User: The target is glutaredoxin, with the sequence MPAIDIYTQPGCPYCIRAVRLLTQKGVPFNEINAPHGTPERAESTSRSGGRTTVPQIFIDNTPIGGCDDLMALERAGRLDTLLGKD

The starting binder is this nanobody, numbered sequentially along its chain: QVQLVESGGGLVQPGGSLRLSCAASRSFANALVAGWYRQAPGKERESVASHILGRIKDYADSVKGRFTISRDNAKNTVYLQMNSLKPEDTAVYYCTTLYRGEGRESWGQGTQVTVSS

Reply: All structures and effects here come from computer predictions of the interface, and none is confirmed by experiment.

User: What does valine in place of Leu53 do? This CDR2 leucine lies against the target's Thr62, Ile64 and Leu82.

Reply: The modelled interface improves, and this mutant becomes the working design. Valine stays against Thr62 and Leu82 but no longer reaches Ile64. It still offers a nonpolar surface, though the contacts don't explain the gain.

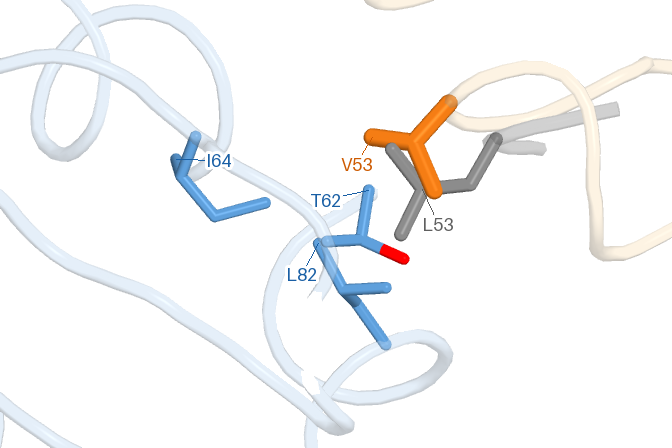
Valine in place of Leu53 beside the target's Thr62, Ile64 and Leu82, with the old side chain gray, the new one orange and target residues blue. Only one of the repeated predictions is pictured each time, with dashes for its possible hydrogen bonds; the text goes by what most predictions agree on, which may be fewer bonds.

User: What about proline in place of Leu32, lysine in place of Arg55 and serine in place of Arg100? Leu32, in CDR1, touches the target's Ile64, Asp69 and Leu73. Arg55 forms a salt bridge with its Asp60 and a hydrogen bond with Thr62, while Arg100, in CDR3, meets its Arg51, Gly65 and Asp69.

Reply: This mutant scores far below the working design and has no reliable docked position. Proline may distort CDR1, but any of the three mutations could be responsible.

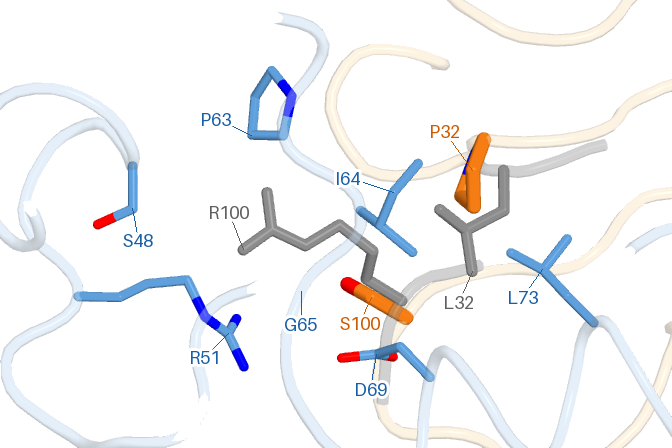
Serine in place of Arg100 and proline in place of Leu32, overlaid on the working design near the target's Arg51, Ile64, Asp69 and Leu73.

User: And lysine in place of Leu32, with isoleucine in place of Val33, which rests on the target's Arg78?

Reply: The pair is predicted to be very harmful, leaving the binder's placement uncertain. A charge against the target's nonpolar Ile64 and Leu73 is a plausible cause, although the larger isoleucine may also crowd the interface.

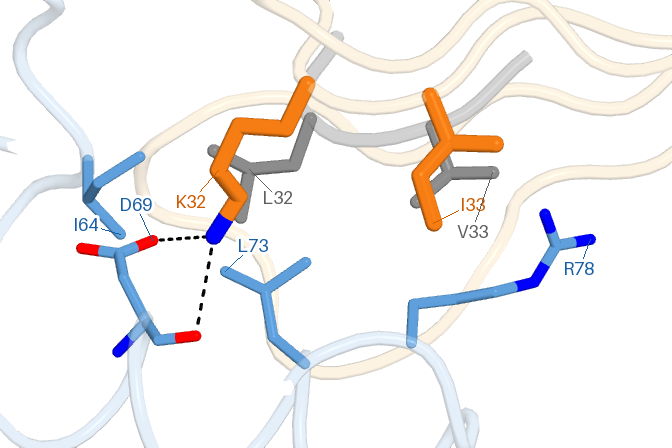
Lysine in place of Leu32 and isoleucine in place of Val33, with the target's Ile64, Asp69, Leu73 and Arg78.

User: Suppose we have histidine in place of Leu32, glutamate in place of Arg55 and asparagine in place of Ile56, which touches the target's Leu82.

Reply: The modelled interface deteriorates sharply, and no clear binding arrangement emerges. Two hydrophobic residues turn polar, and an acid replaces the partner of the target's acidic Asp60. Each could be costly, and their effects can't be separated.

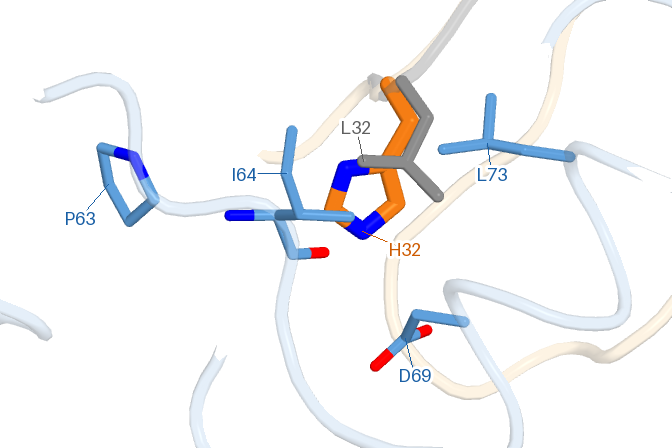
Histidine in place of Leu32, overlaid on the working design beside the target's Pro63, Ile64, Asp69 and Leu73.

User: How does glutamate in place of Val33 fare alone? The valine's contact is with the target's Arg78.

Reply: It is predicted to bind much worse. Glutamate does form a salt bridge with Arg78, and some CDR3 contacts shift. Taking a charge out of water and into this tight spot probably costs more than the pairing returns.

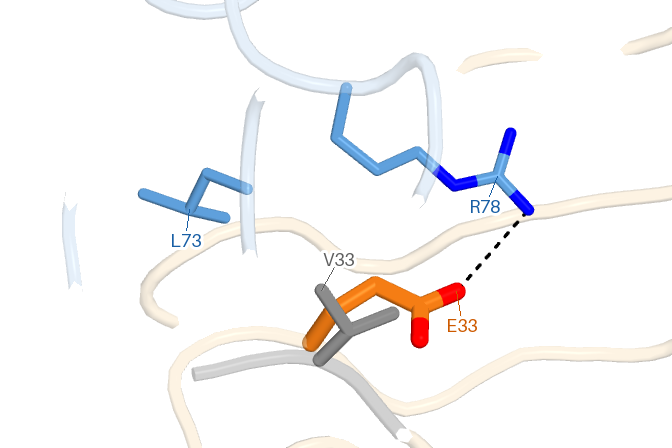
Glutamate in place of Val33, with the target's Leu73 and Arg78.

User: What happens with lysine in place of Ser50, alanine in place of Val53 and isoleucine in place of Arg100? Ser50 hydrogen-bonds to the target's Arg78, Val53 touches its Thr62 and Leu82, and Arg100 sits by its Arg51.

Reply: Together they score far below the working design, and the prediction settles on no trustworthy complex. Lysine may repel Arg78, and alanine offers less surface for packing, but no individual mutation can be blamed.

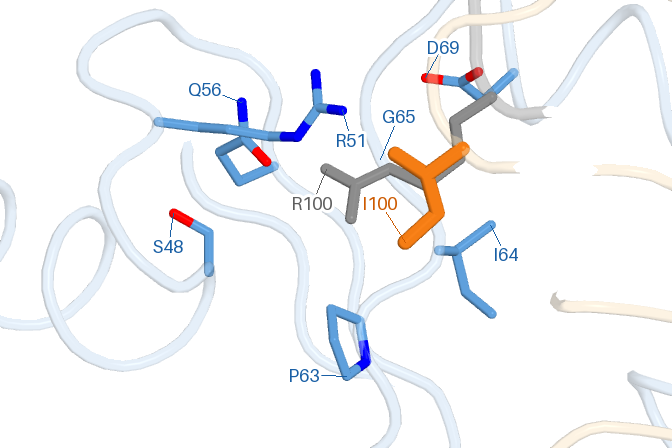
Isoleucine in place of Arg100, with the target's Arg51, Pro63, Ile64, Gly65 and Asp69.

User: What about glutamine in place of Ile52? That CDR2 residue nestles against the target's Arg78, Thr81 and Leu82.

Reply: This mutation is predicted to be harmful. Glutamine only grazes those residues, and the binder's Arg55 loses its salt bridge to the target's Asp60. New hydrogen bonds from Arg100 to the target's backbone don't compensate, which suggests that position 52 needs hydrophobic packing.

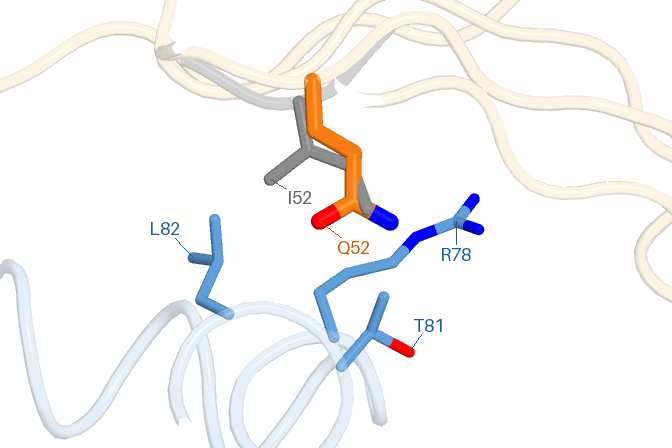
Glutamine in place of Ile52, with the target's Arg78, Thr81 and Leu82.

User: Consider phenylalanine in place of Leu32 and glycine in place of Ser50. The old residues contact the target's Ile64, Asp69 and Leu73, and its Arg78, respectively.

Reply: The mutant is predicted to bind far worse, with no dependable placement on the target. The ring may be too bulky despite being hydrophobic, or the missing serine hydroxyl may matter.

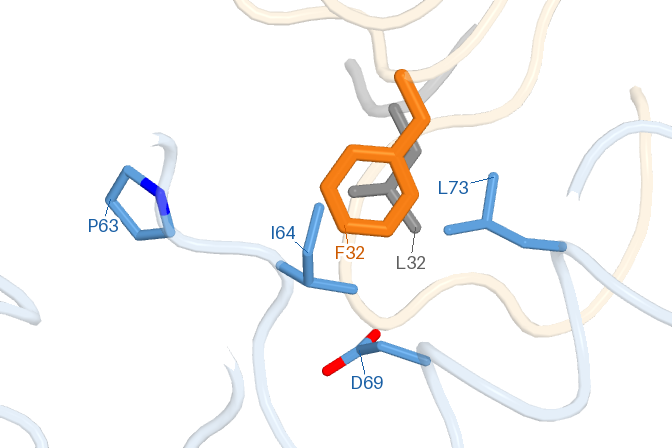
Phenylalanine in place of Leu32, with the target's Pro63, Ile64, Asp69 and Leu73.

User: And tyrosine in place of Gly101, whose backbone hydrogen-bonds to the target's Asp69?

Reply: That is predicted to be harmless but no real help, so the working design stands. Tyrosine keeps the backbone bond, lies against the target's Arg51 and Gly65, and hydrogen-bonds to its Gln56. The binder's Arg100 loses contact with Arg51, so gains and losses may cancel.

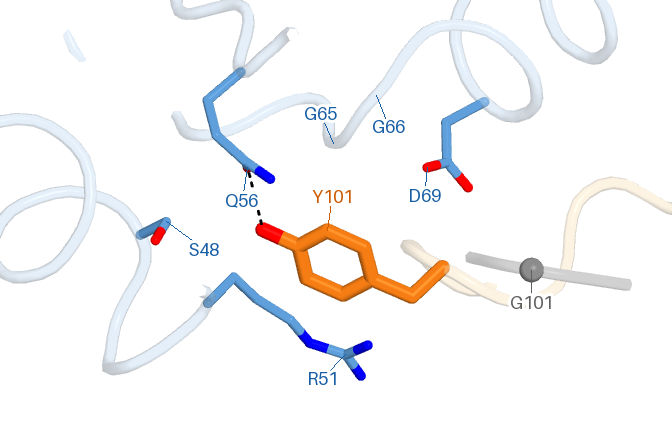
Tyrosine in place of Gly101, with the target's Arg51, Gln56, Gly65 and Asp69.

User: What do leucine in place of Ile52 and isoleucine in place of Arg100 do together? Ile52 touches the target's Arg78, Thr81 and Leu82, and Arg100 touches its Arg51, Gly65 and Asp69.

Reply: They score above the working design, and both are carried forward. Leu52 keeps Arg78 and Thr81, though it and Ile56 lose Leu82. Ile100 fits against the target's Arg51, Pro63 and Ile64, and its backbone hydrogen-bonds to Arg51. Removing a positive charge from beside Arg51 plausibly helps, but this mutant can't apportion the credit.

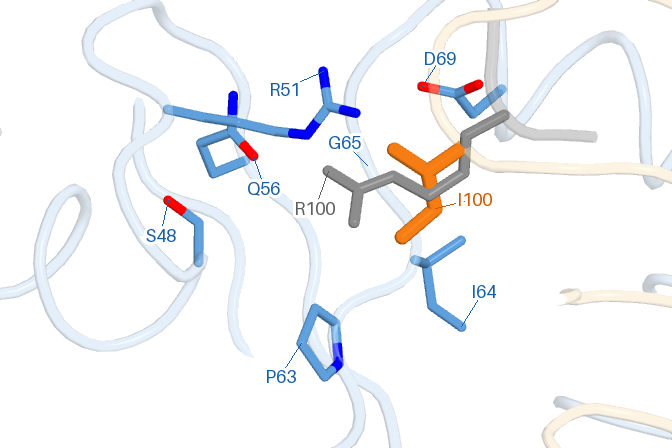
Isoleucine in place of Arg100, with the target's Arg51, Gln56, Pro63, Ile64 and Gly65.

User: How about tyrosine in place of Arg104 and tryptophan in place of Glu105? The old residues merely brush the target's Ala72 and Ala76, respectively.

Reply: The modelled interface deteriorates greatly. Tryptophan settles on Ala76, while tyrosine finds no lasting partner. Hydrogen bonds from the binder's Arg55 to the target's Thr62, and from its Gly103 backbone to the target's Arg75, disappear. The bulky pair may nudge the nanobody out of position.

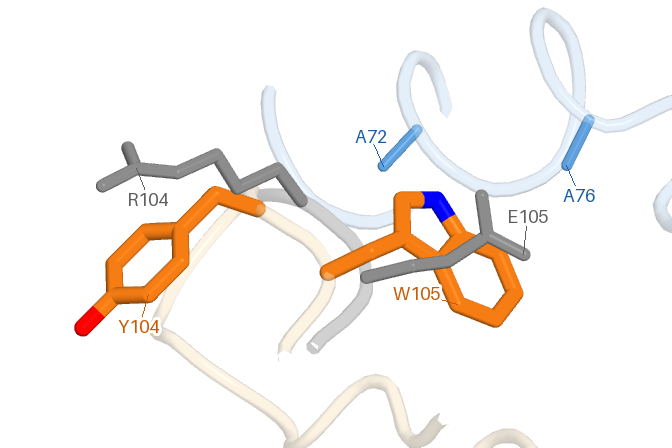
Tryptophan in place of Glu105 and tyrosine in place of Arg104, with the target's Ala72 and Ala76.

User: Take leucine in place of Val53, glycine in place of Glu102 and serine in place of Arg104. Val53 touches the target's Thr62 and Leu82, while the others only skim its Asp69 and Ala72, respectively.

Reply: The combination is predicted to be helpful and becomes the working design. Leu53 reaches the target's Ile59 and Ile64 as well, Leu52 gains Leu82, and Glu105 takes over from the binder's Asp58 in a salt bridge to the target's Arg78. Gly102 and Ser104 make little or no contact. Since valine scored above leucine earlier, the benefit may depend on the changed surroundings or come from the CDR3 mutations.

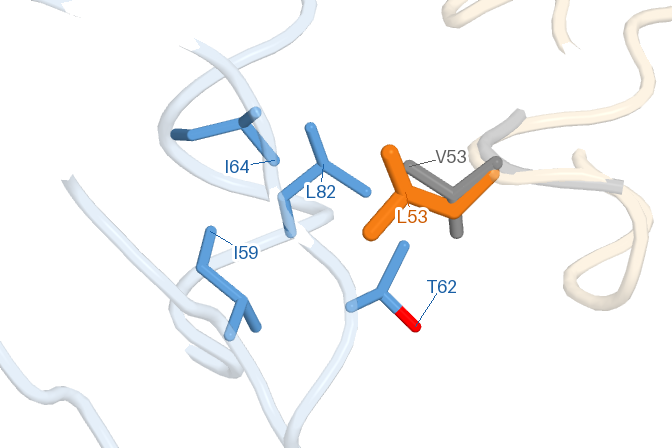
Leucine in place of Val53, with the target's Ile59, Thr62, Ile64 and Leu82.

User: What about methionine in place of Ile100 and glutamate in place of Gly102? Ile100 now touches the target's Arg51, Ile64, Gly65 and Asp69, and Gly102 hardly meets Asp69.

Reply: The mutant scores about level with the working design, which is kept. Methionine covers the same residues, glutamate has no stable contact, and the salt bridge to the target's Arg78 passes back to Asp58. Either nonpolar side chain seems to suit position 100.

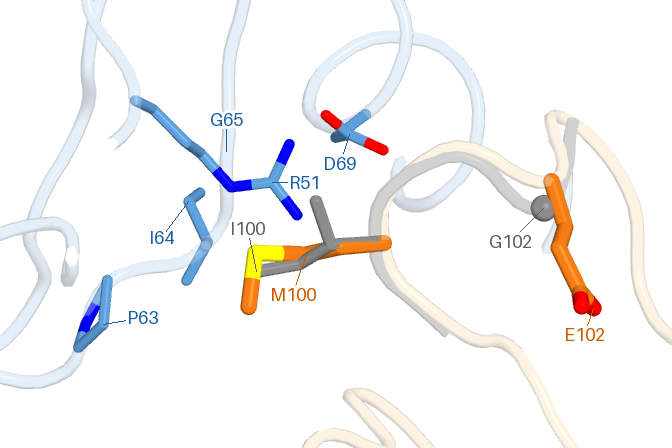
Methionine in place of Ile100 and glutamate in place of Gly102, with the target's Arg51, Ile64, Gly65 and Asp69.

User: And aspartate in place of Thr96, with asparagine in place of Gly101? Thr96 is at the fringe of the target's Arg78, and Gly101 has its backbone bond to Asp69.

Reply: This mutant is predicted to bind worse. Asparagine keeps that bond and aspartate forms a salt bridge with Arg78, but the binder's framework residue Tyr37 stops packing against that arginine. The new acid may disturb Arg78's surroundings, though asparagine could contribute too.

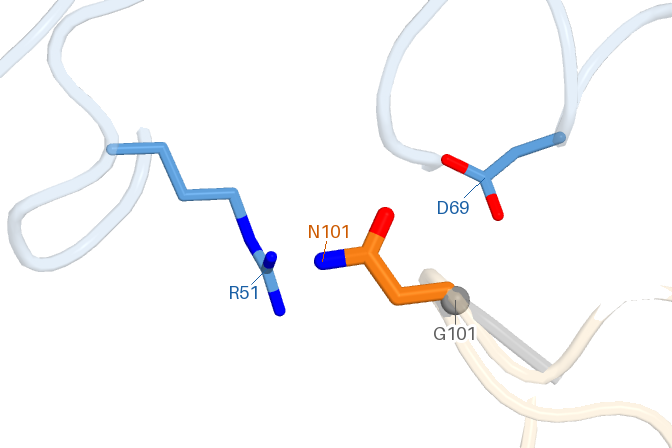
Asparagine in place of Gly101, with the target's Arg51 and Asp69.

User: What of arginine in place of Ile100 and threonine in place of Gly101? The old pair contacts the target's Arg51, Ile64, Gly65 and Asp69.

Reply: They score far below the working design. Arginine touches Ile64 and hydrogen-bonds to the backbone of the target's Pro63, but brings its charge near Arg51. Threonine retains the bond to Asp69, although its branched side chain may strain the loop.

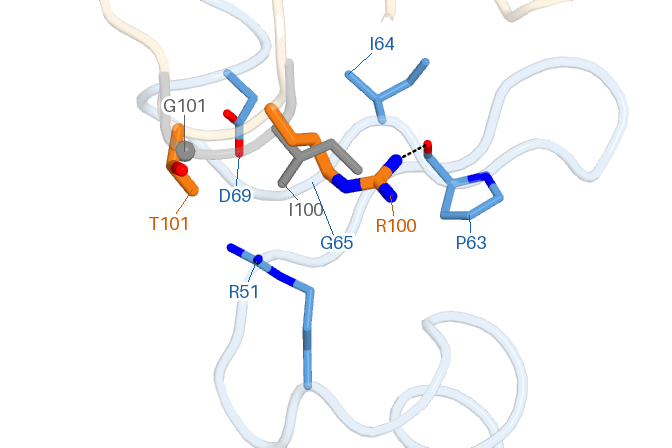
Arginine in place of Ile100 and threonine in place of Gly101, with the target's Arg51, Pro63, Ile64 and Asp69.

User: Suppose we have tryptophan in place of Leu98, which rests on the target's Ala72 and Leu73, and aspartate in place of Gly101, the backbone partner of its Asp69.

Reply: The pair is predicted to be very harmful. Tryptophan extends to the target's Ala76, and aspartate pairs with its Arg51 but sits near the like-charged Asp69. The binder's Ser47 and Leu52 lose the target's Arg78, and Leu53 loses Ile64. Bulk, repulsion or both may unseat the interface.

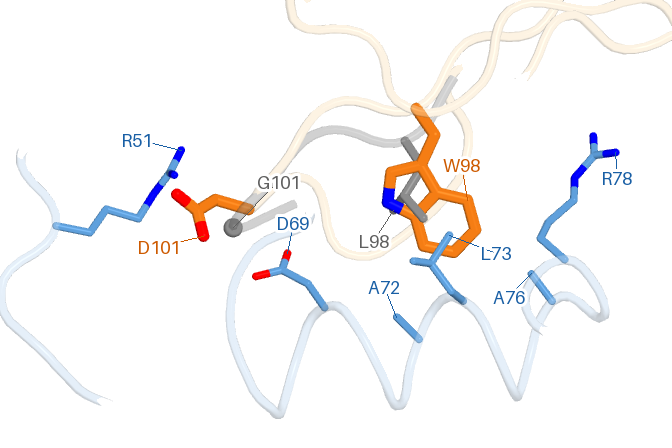
Tryptophan in place of Leu98 and aspartate in place of Gly101, with the target's Arg51, Asp69, Ala72, Leu73 and Ala76.

User: What does arginine in place of Ile100 do alone, given isoleucine's contacts with the target's Arg51, Ile64, Gly65 and Asp69?

Reply: The modelled interface deteriorates. Arginine lies against the target's Arg51, Pro63 and Ile64, and repulsion from Arg51 is the likely cost. This isolates a preference for isoleucine. The drop is smaller than when Thr101 comes along, suggesting that threonine adds its own penalty.

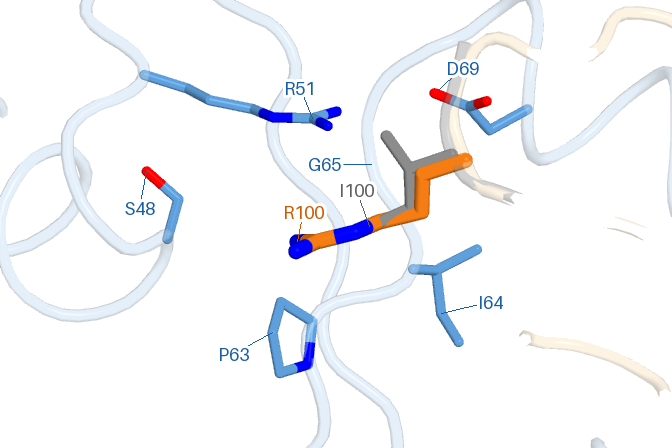
Arginine in place of Ile100, with the target's Arg51, Pro63, Ile64, Gly65 and Asp69.

User: Which design is best overall, and what does this target want?

Reply: The best has leucine in place of Ile52, isoleucine in place of Arg100, glycine in place of Glu102 and serine in place of Arg104, with Leu53 restored. Its interface is confidently modelled and scores far above the starting one. Its sequence is QVQLVESGGGLVQPGGSLRLSCAASRSFANALVAGWYRQAPGKERESVASHLLGRIKDYADSVKGRFTISRDNAKNTVYLQMNSLKPEDTAVYYCTTLYIGGGSESWGQGTQVTVSS

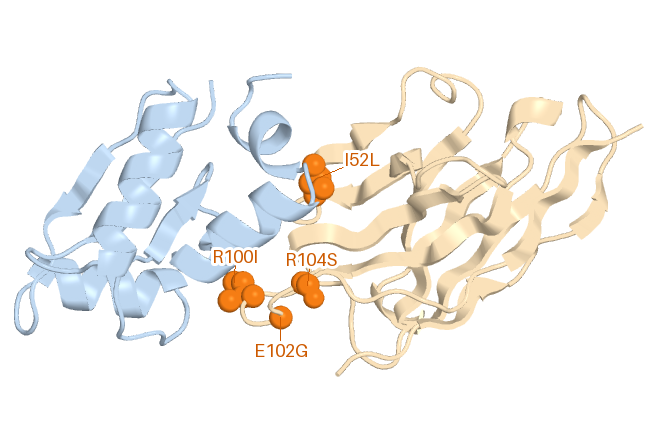
The final complex, with the target pale blue, the binder pale orange and side chains that differ from the start as orange spheres.

The predictions favor medium-sized hydrophobic side chains at binder positions 32, 52, 53 and 98, covering the target's Ile64, Leu73, Leu82 and their neighbors. Every mutant replacing Leu32 fares badly, though each carries other mutations. Beside the target's Arg51, position 100 favors isoleucine over arginine, and methionine appears acceptable.

The target's Arg78 is best met by the binder's Val33 and Leu52, hydrogen bonds from Tyr37, Ser47 and Ser50, and a salt bridge from Glu105. Arg55 supplies a hydrogen bond to the target's Thr62, and the backbones of Gly101 and Gly103 hold its Asp69 and Arg75.

The predictions disfavor glutamate at 33, glutamine at 52 and, less certainly, aspartate at 96, threonine at 101 and tryptophan at 98 or 105. On this surface, a new salt bridge or a larger side chain is no guarantee of a better modelled interface.